Designing a minibinder against a CheW-like domain

The target is a CheW-like domain-containing protein from Chloroflexota.

Target sequence: MLLISMGGEAYALPSSSVREVIRYREFTPVPGAPPILPGILSQRGLILPIVNAYPLLGLAAPPVSRATRLVIIAHRDVDLALLVEAVHDLAAIDLDTIEPLPVALDPARARFLRGLVHTGEQLIPLLDLDELIASVRA

Starting binder sequence: DDEEEIFKKFLKEFFEILKKHPKDSPEEAFKLFIDKLSKKGIYLDKTQKSNFKLLFEVLISFFSKKIKKEEK

The two are predicted to dock like this:
């Protein structure tokens, strides 16, 4: 699992879907495009859409900082660069032990989470890449 | 850098097709894009084809929805 921050909150990504993590850099904006697809970048000769998941999670996007990262994801034949506030660590997590989300969690945010995963003694929400990609296409 | 100039050329062709062919399906727009590049001697590998195919799918779908909402 890759541990990231979005909106000051920790989330997990399946590390098997992560190609690399790069520092934020300027990208080619797409005029008139949806807020979730602000632009396009080239990385190692690959042309990648940039995905801003903050509106999907009901979060305000923070200003770009030195911690800001682009996570290059390859999932179900989709290549994209996910915009995150920070990247923290790789953790070994057993995906067969995903726990259910709290009942009180905001349904709009819960839609994009597969459940909670353990990192040591902490429970961290796991992003649902299938739902994220489906929302980008919608 | 030579990669940056090639990237700008790809984007120029990409945006021109989006502008000129707003009624095409994403598949039709992608095929036209590939054809235009091949006529210039430019051939994309499998990964780059996949990435441009996704871009056409997302952007044409989004712009089609925006146009339909404005017409209603």

Everything said here about binding, structures and outcomes alike, comes from computational prediction rather than measurement.

Mutant 1. The swaps are S50H and F62L, both in helix 3 of the binder. The starting design has no reliable placement on the target, so neither old residue has known contacts. The mutant underperforms the start in silico and is just as hard to place. It adds an imidazole ring at one site and removes a phenyl ring at another, but no contacts explain the result.

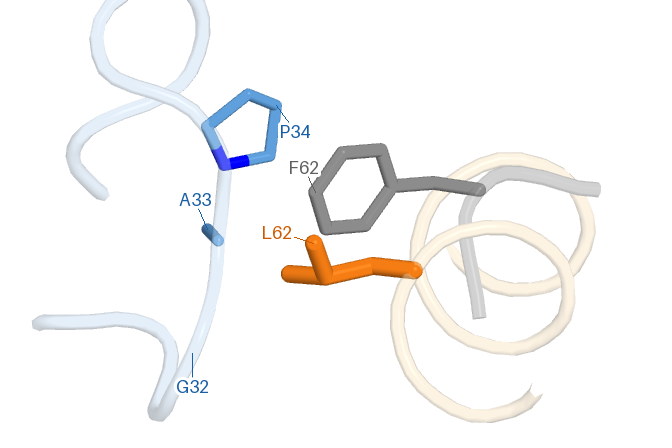
F62L near target G32, A33 and P34, with the old side chain in gray, the new one in orange and target residues in blue. Throughout, dashed lines are the polar contacts of just the one model drawn; the text counts only contacts that most of the models share.

Mutant 2. Again from the start, helix 3 takes N51Q, F52L, E57R and F63L, at positions with no known partners. This combination comes out behind in the prediction, with its position on the target unresolved. A longer amide, the loss of aromatic rings and a charge reversal arrive together, so their effects cannot be separated.

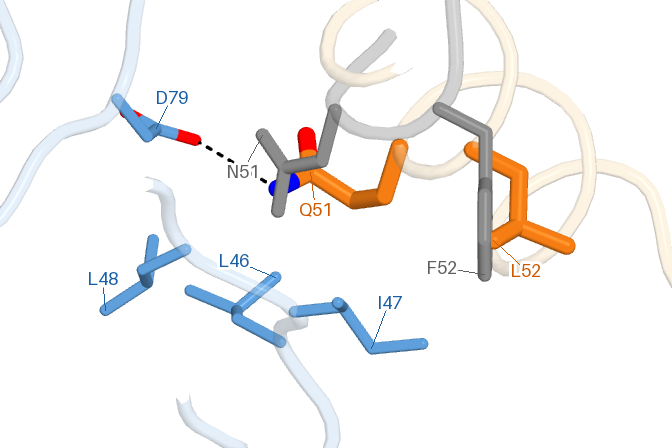
N51Q and F52L, with target L46, I47, L48 and D79.

Mutant 3. F7I and L11R in helix 1 join Q48K and L54K in helix 3, again with no original contacts to go on. By the model, the mutant is less likely to bind, and no dependable binding mode emerges. One possible reason is that positive charges replace leucines, which are much easier to bury.

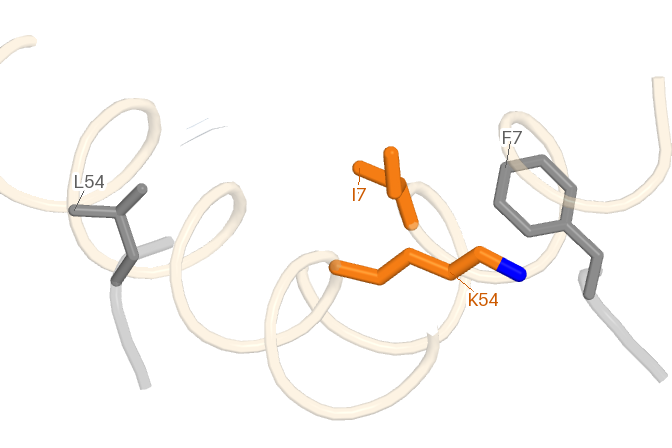
F7I and L54K, with the old binder laid onto the new pose and no target residue close enough to draw.

Mutant 4. S61E and K65L change polar residues about a turn apart in helix 3, neither with an established partner. The pair is predicted to destabilize the complex. Both swaps make the binder more negative, but its placement stays uncertain, so nothing shows whether charge is the cause.

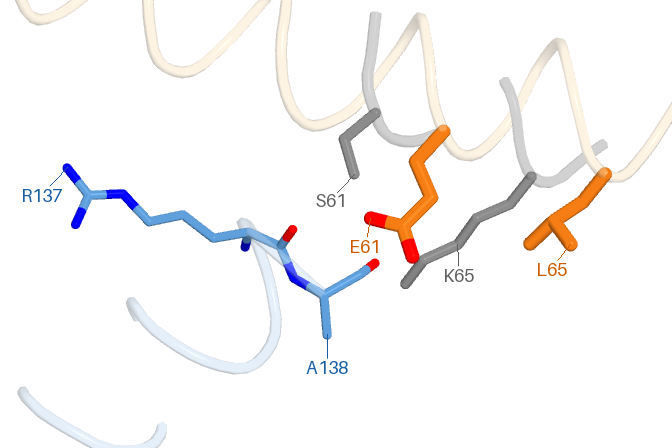
S61E and K65L, with target R137 and A138.

Mutant 5. N51H and F62V revisit helix 3 positions whose contacts are unknown. The starting design outperforms this mutant in silico, and the new residues cannot be located with confidence. Valine is smaller than phenylalanine and less suited to a helix, which may contribute, though the histidine could equally be responsible.

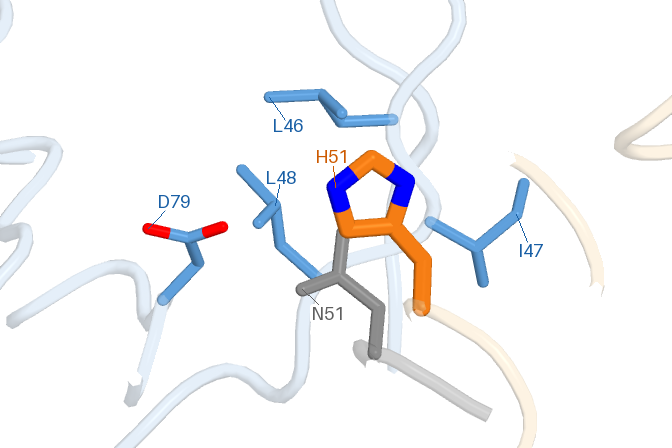
N51H, with target L46, I47, L48 and D79.

Mutant 6. F7Y adds a hydroxyl in helix 1, and V58A trims a side chain in helix 3. Neither original residue has an assigned contact. The prediction is about level with the start, which remains the best design so far. With neither design settled on the target, a tie says little about what these positions tolerate.

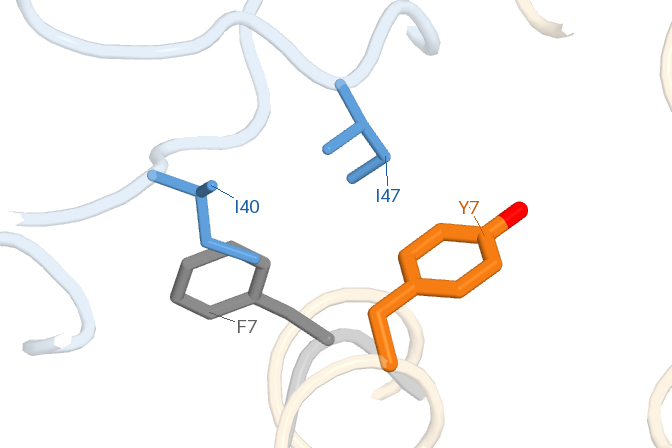
F7Y, with target I40 and I47 and the old binder laid onto the new pose.

Mutant 7. Q48M and L55F replace an amide with a thioether and a leucine with an aromatic ring, at helix 3 sites with no known partners. The mutant falls behind in the prediction and still lacks a clear docking position. Extra hydrophobic surface is apparently not enough in itself.

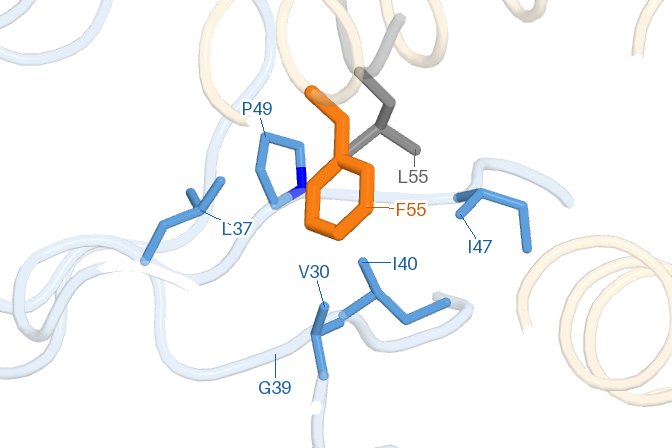
L55F, with target V30, L37, G39, I40, I47 and P49.

Mutant 8. Helix 3 receives L54K and F63W, where the old contacts are undefined. The model rates this mutant less likely to bind and cannot place it reliably. Both mutants with K54 have now lost ground, which hints that lysine is unwelcome there, although it has never been tested alone.

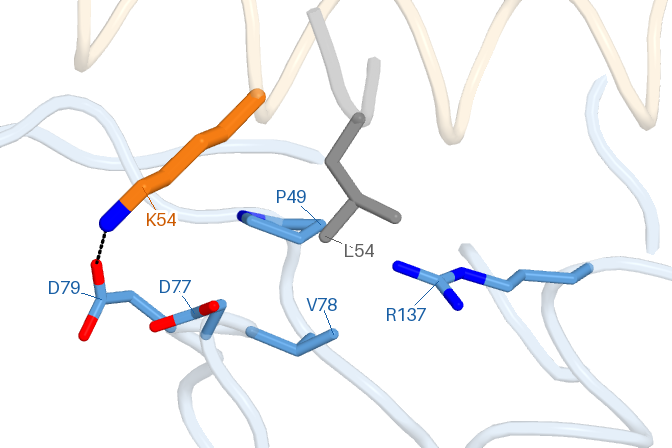
L54K, with target P49, D77, V78, D79 and R137.

Mutant 9. L55K and E57L put a charge where a leucine was and a leucine where a charge was, both without known target neighbors. Together they are predicted to destabilize the complex, and the arrangement remains unresolved. Residues two apart point to roughly opposite sides of a helix, so the swaps may disrupt the hydrophobic face of helix 3.

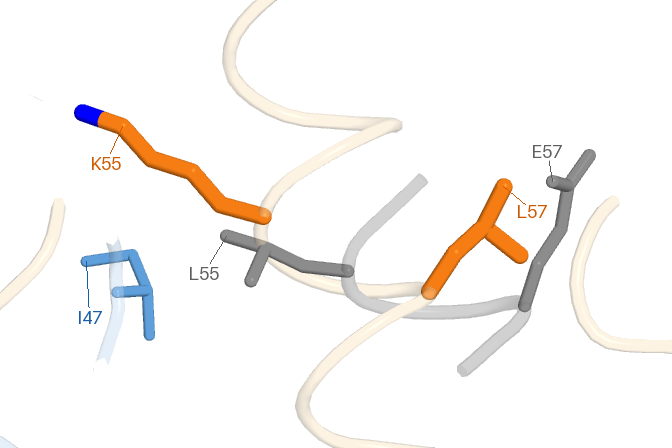
L55K and E57L, with target I47 and the old binder laid onto the new pose.

Mutant 10. F62Q and F63M replace neighboring helix 3 rings, whose contacts are unknown, with flexible side chains. In silico, the mutant performs about as well as the start and is not kept. Q62 rests against P34 in a target loop, while M63 finds no consistent partner. A contact can appear without improving the design as a whole.

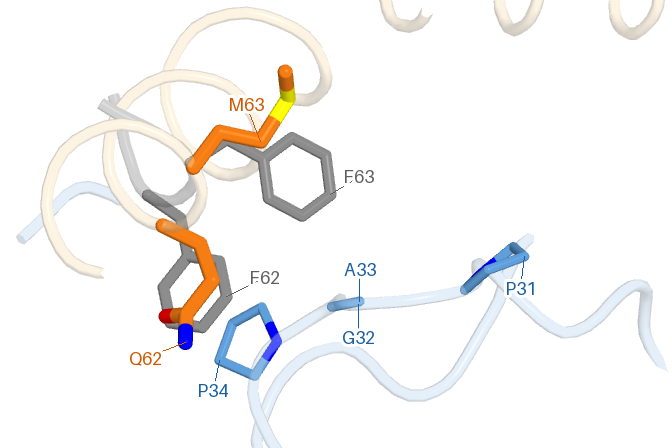
F62Q and F63M, with target P31, G32, A33 and P34.

Mutant 11. F15A in helix 1 is combined with Q48M, E57I and F62H in helix 3, none with a defined contact beforehand. The set underperforms in silico and yields no trustworthy placement. Losing most of the F15 side chain could cost packing within the binder or against the target, but that swap is not isolated.

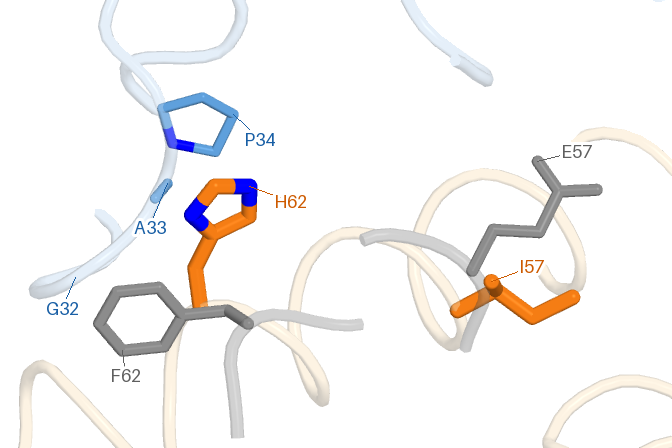
F62H and E57I, with target G32, A33 and P34 and the old binder laid onto the new pose.

Mutant 12. F52Y and F63M alter helix 3 phenylalanines with no established partners. The predicted outcome is essentially unchanged, and the mutant's position on the target is still uncertain. Both swaps keep largely nonpolar side chains, which may explain the lack of effect. The start remains the best design so far.

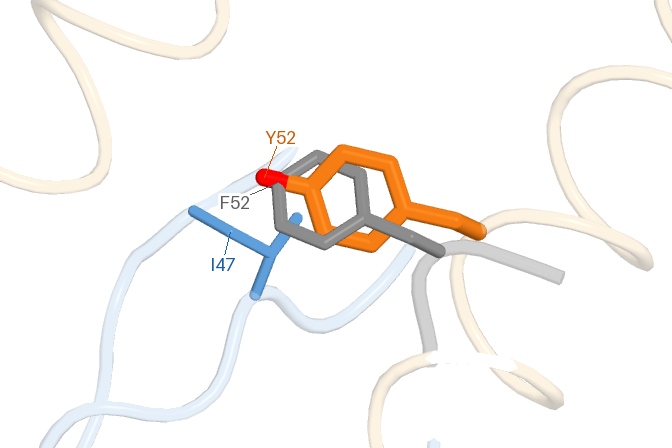
F52Y, with target I47.

Mutant 13. Q48N shortens an amide side chain in helix 3, and L54F enlarges a hydrophobic one. Neither old residue has known contacts. The mutant comes out far ahead in the prediction and becomes the best design so far, now with a defined interface. N48 hydrogen-bonds to the backbone of target G45 and I47 and lies against I47. F54 nestles among target P49 and V78, on strands, and V136 and R137, on a helix. The short amide plausibly fixes helix 3 against exposed backbone, while the ring fills a largely nonpolar patch that would suit lysine poorly. Both swaps carry forward and share the credit.

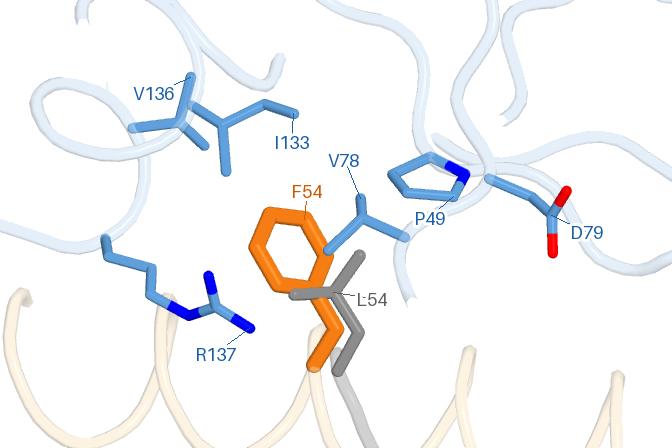
L54F, with target P49, V78, D79, I133, V136 and R137.

Mutant 14. L55Y and K65R are made in helix 3 of mutant 13. There, L55 packs against target L37, I40 and P49, and K65 hydrogen-bonds to the backbone of target A138. The swaps are predicted to destabilize the complex greatly. R65 keeps the bond, and Y55 keeps leucine's neighbors while adding target V30 and a hydrogen bond to the target's G39 backbone. Elsewhere, binder F52 replaces binder F14 against target I40, and binder N51 loses its hydrogen bond to the target's D79 side chain. The larger ring may shift the interface, which would also fit the setback with L55F. New contacts around one residue do not guarantee a better complex.

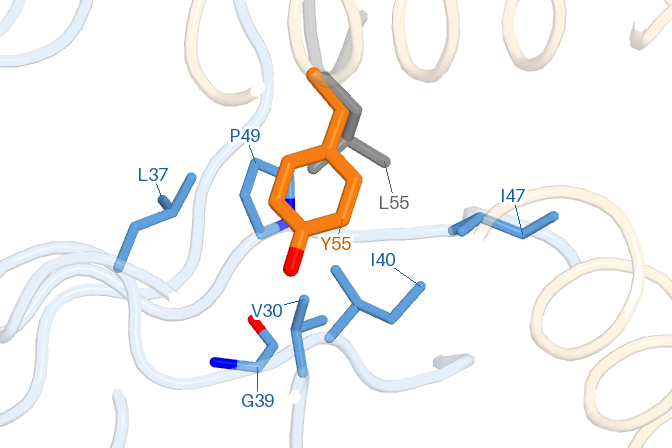
L55Y, with target V30, L37, G39, I40, I47 and P49.

Mutant 15. N51L and F62W are tried on mutant 13. N51 hydrogen-bonds to the backbone of target I47 and D79 and to the D79 side chain, against which it also packs. F62 lies on the target loop at A33 and P34. By the model, this mutant is far less likely to bind, and the well-defined placement disappears. Leucine is close to asparagine in size but its side chain cannot form hydrogen bonds, a likely cause. The bulkier tryptophan may also fit the loop poorly.

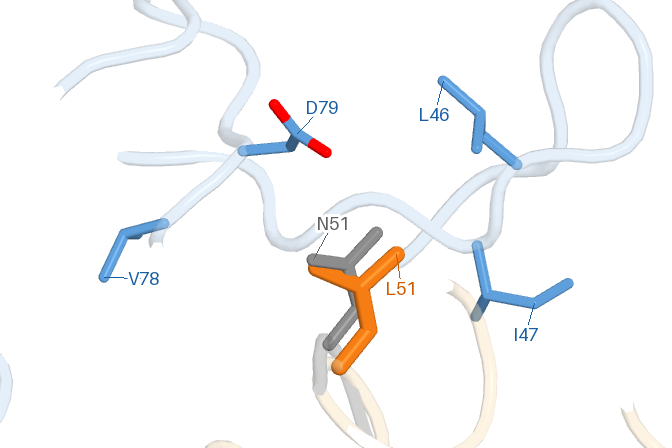
N51L, with target L46, I47, V78 and D79.

Mutant 16. F15W and V58I each enlarge a hydrophobic residue of mutant 13. F15, in helix 1, touches target V30 and P31, and V58, in helix 3, touches target L37, V136 and R137. The mutant underperforms in silico. W15 has the same partners as before, but I58 retains only V136. Binder F54, L55 and F14 lose hold of target V136, L37 and I40, respectively. In exchange, binder L59 reaches target L37 and binder K66 bonds to the target's G32 backbone. The added bulk seems to disturb neighboring packing, although either swap could be responsible.

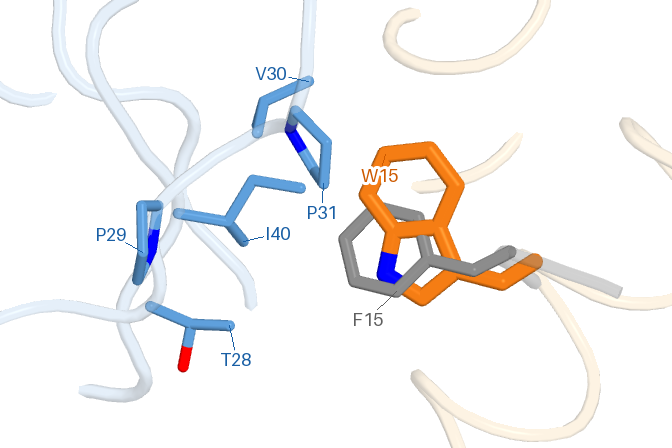
F15W, with target T28, P29, V30, P31 and I40.

Mutant 17. Mutant 13 now takes F7I and L11I in helix 1, D45S in a loop and S61K in helix 3. F7 packs against target I40, L41, S42 and I47, and L11 against target T28 and I40. D45 has no lasting target contact, and S61 only grazes target R137 and A138. This mutant outperforms its parent in silico by a wide margin and becomes the best design so far, with all four swaps kept. I7 holds the old ring's partners and adds T28, while I11 shifts to target V30. S45 has no steady partner either, and K61 just brushes R137. Binder E3 now lies against target S42, G45 and I47, although binder F14 leaves target I40. The compact isoleucines may let helix 1 seat better, but no swap is isolated. F7I also appeared in the unsuccessful mutant 3, so any benefit probably depends on the residues around it.

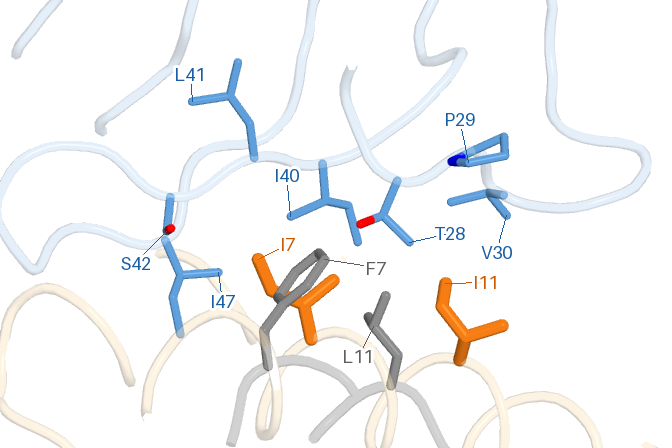
F7I and L11I, with target T28, P29, V30, I40, L41, S42 and I47 and the old binder laid onto the new pose.

Mutant 18. N48Q, N51Q, F52A and K66N are made in helix 3 of mutant 17. N48 hydrogen-bonds to the backbone of target G45 and I47 and packs against target L46 and I47. N51 bonds to the backbone of target I47 and D79 and rests on D79. F52 covers target I47, and K66 bonds to the target's G32 backbone. The mutant comes out far behind in the prediction. Q48 merely skims G45 and L46, and A52 and N66 have no stable partners, whereas Q51 keeps its backbone bonds and adds L46. Binder E3 trades target G45 and I47 for a salt bridge to target R25 and a bond to the target's S42 backbone. Binder I11 gains target I40, but binder I6 loses target I47. The likeliest explanation is a loosened grip around I47, consistent with glutamine being too long at position 48, though several swaps may contribute.

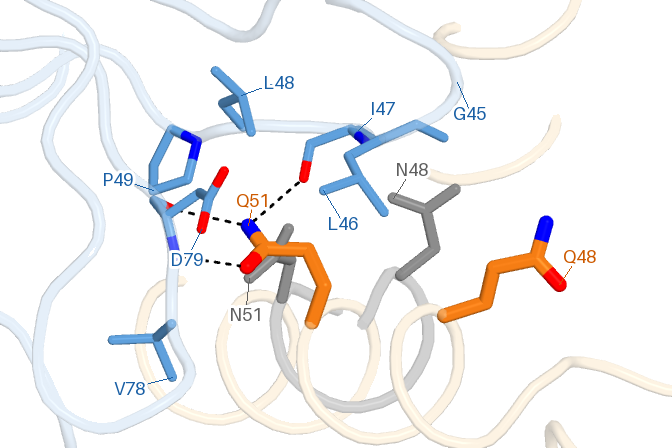
N51Q and N48Q, with target G45, L46, I47, L48, P49, V78 and D79.

The best design overall is mutant 17, which carries F7I, L11I, D45S, Q48N, L54F and S61K. It far outperforms the start in silico, and its interface is predicted with confidence.

Final binder sequence: DDEEEIIKKFIKEFFEILKKHPKDSPEEAFKLFIDKLSKKGIYLSKTNKSNFKFLFEVLIKFFSKKIKKEEK

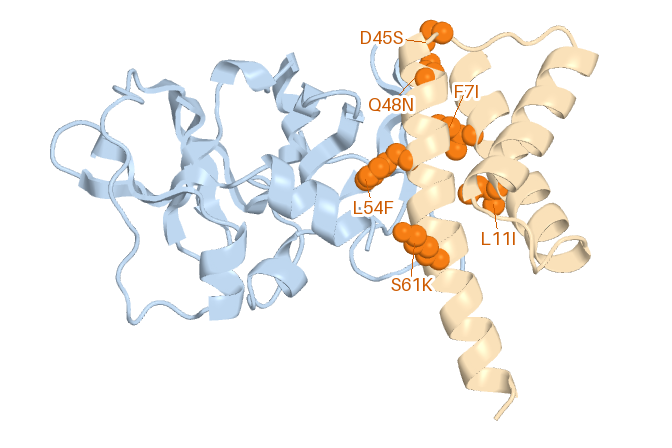
The whole final complex, with the target in pale blue, the binder in pale orange and side chains that differ from the start as orange spheres.

For this target, the predictions favor a binder that combines backbone hydrogen bonds with closely fitted hydrophobic packing. Short amides at binder positions 48 and 51 engage the backbone of target G45, I47 and D79, while binder I6, I7 and F52 surround target I47. Binder position 54 favors an aromatic ring among target P49, V78, V136 and R137, with binder E57 forming a salt bridge to R137. Modest aliphatic residues, leucine at 55 and valine at 58, suit the surface around target L37. In helix 1, isoleucines at 7 and 11 fit against target T28, V30 and I40. Binder F15, L59, F62 and F63 cover the target loop from V30 to P34, where binder K66 adds a backbone bond.

The predictions argue against longer side chains at 48, replacing asparagine at 51, lysine at 54 or 55, shrinking F52, and added bulk at 15, 55, 58 or 62. Every swap was tested alongside others, so these are preferences inferred from combinations, and whether any of the designs really binds remains unknown.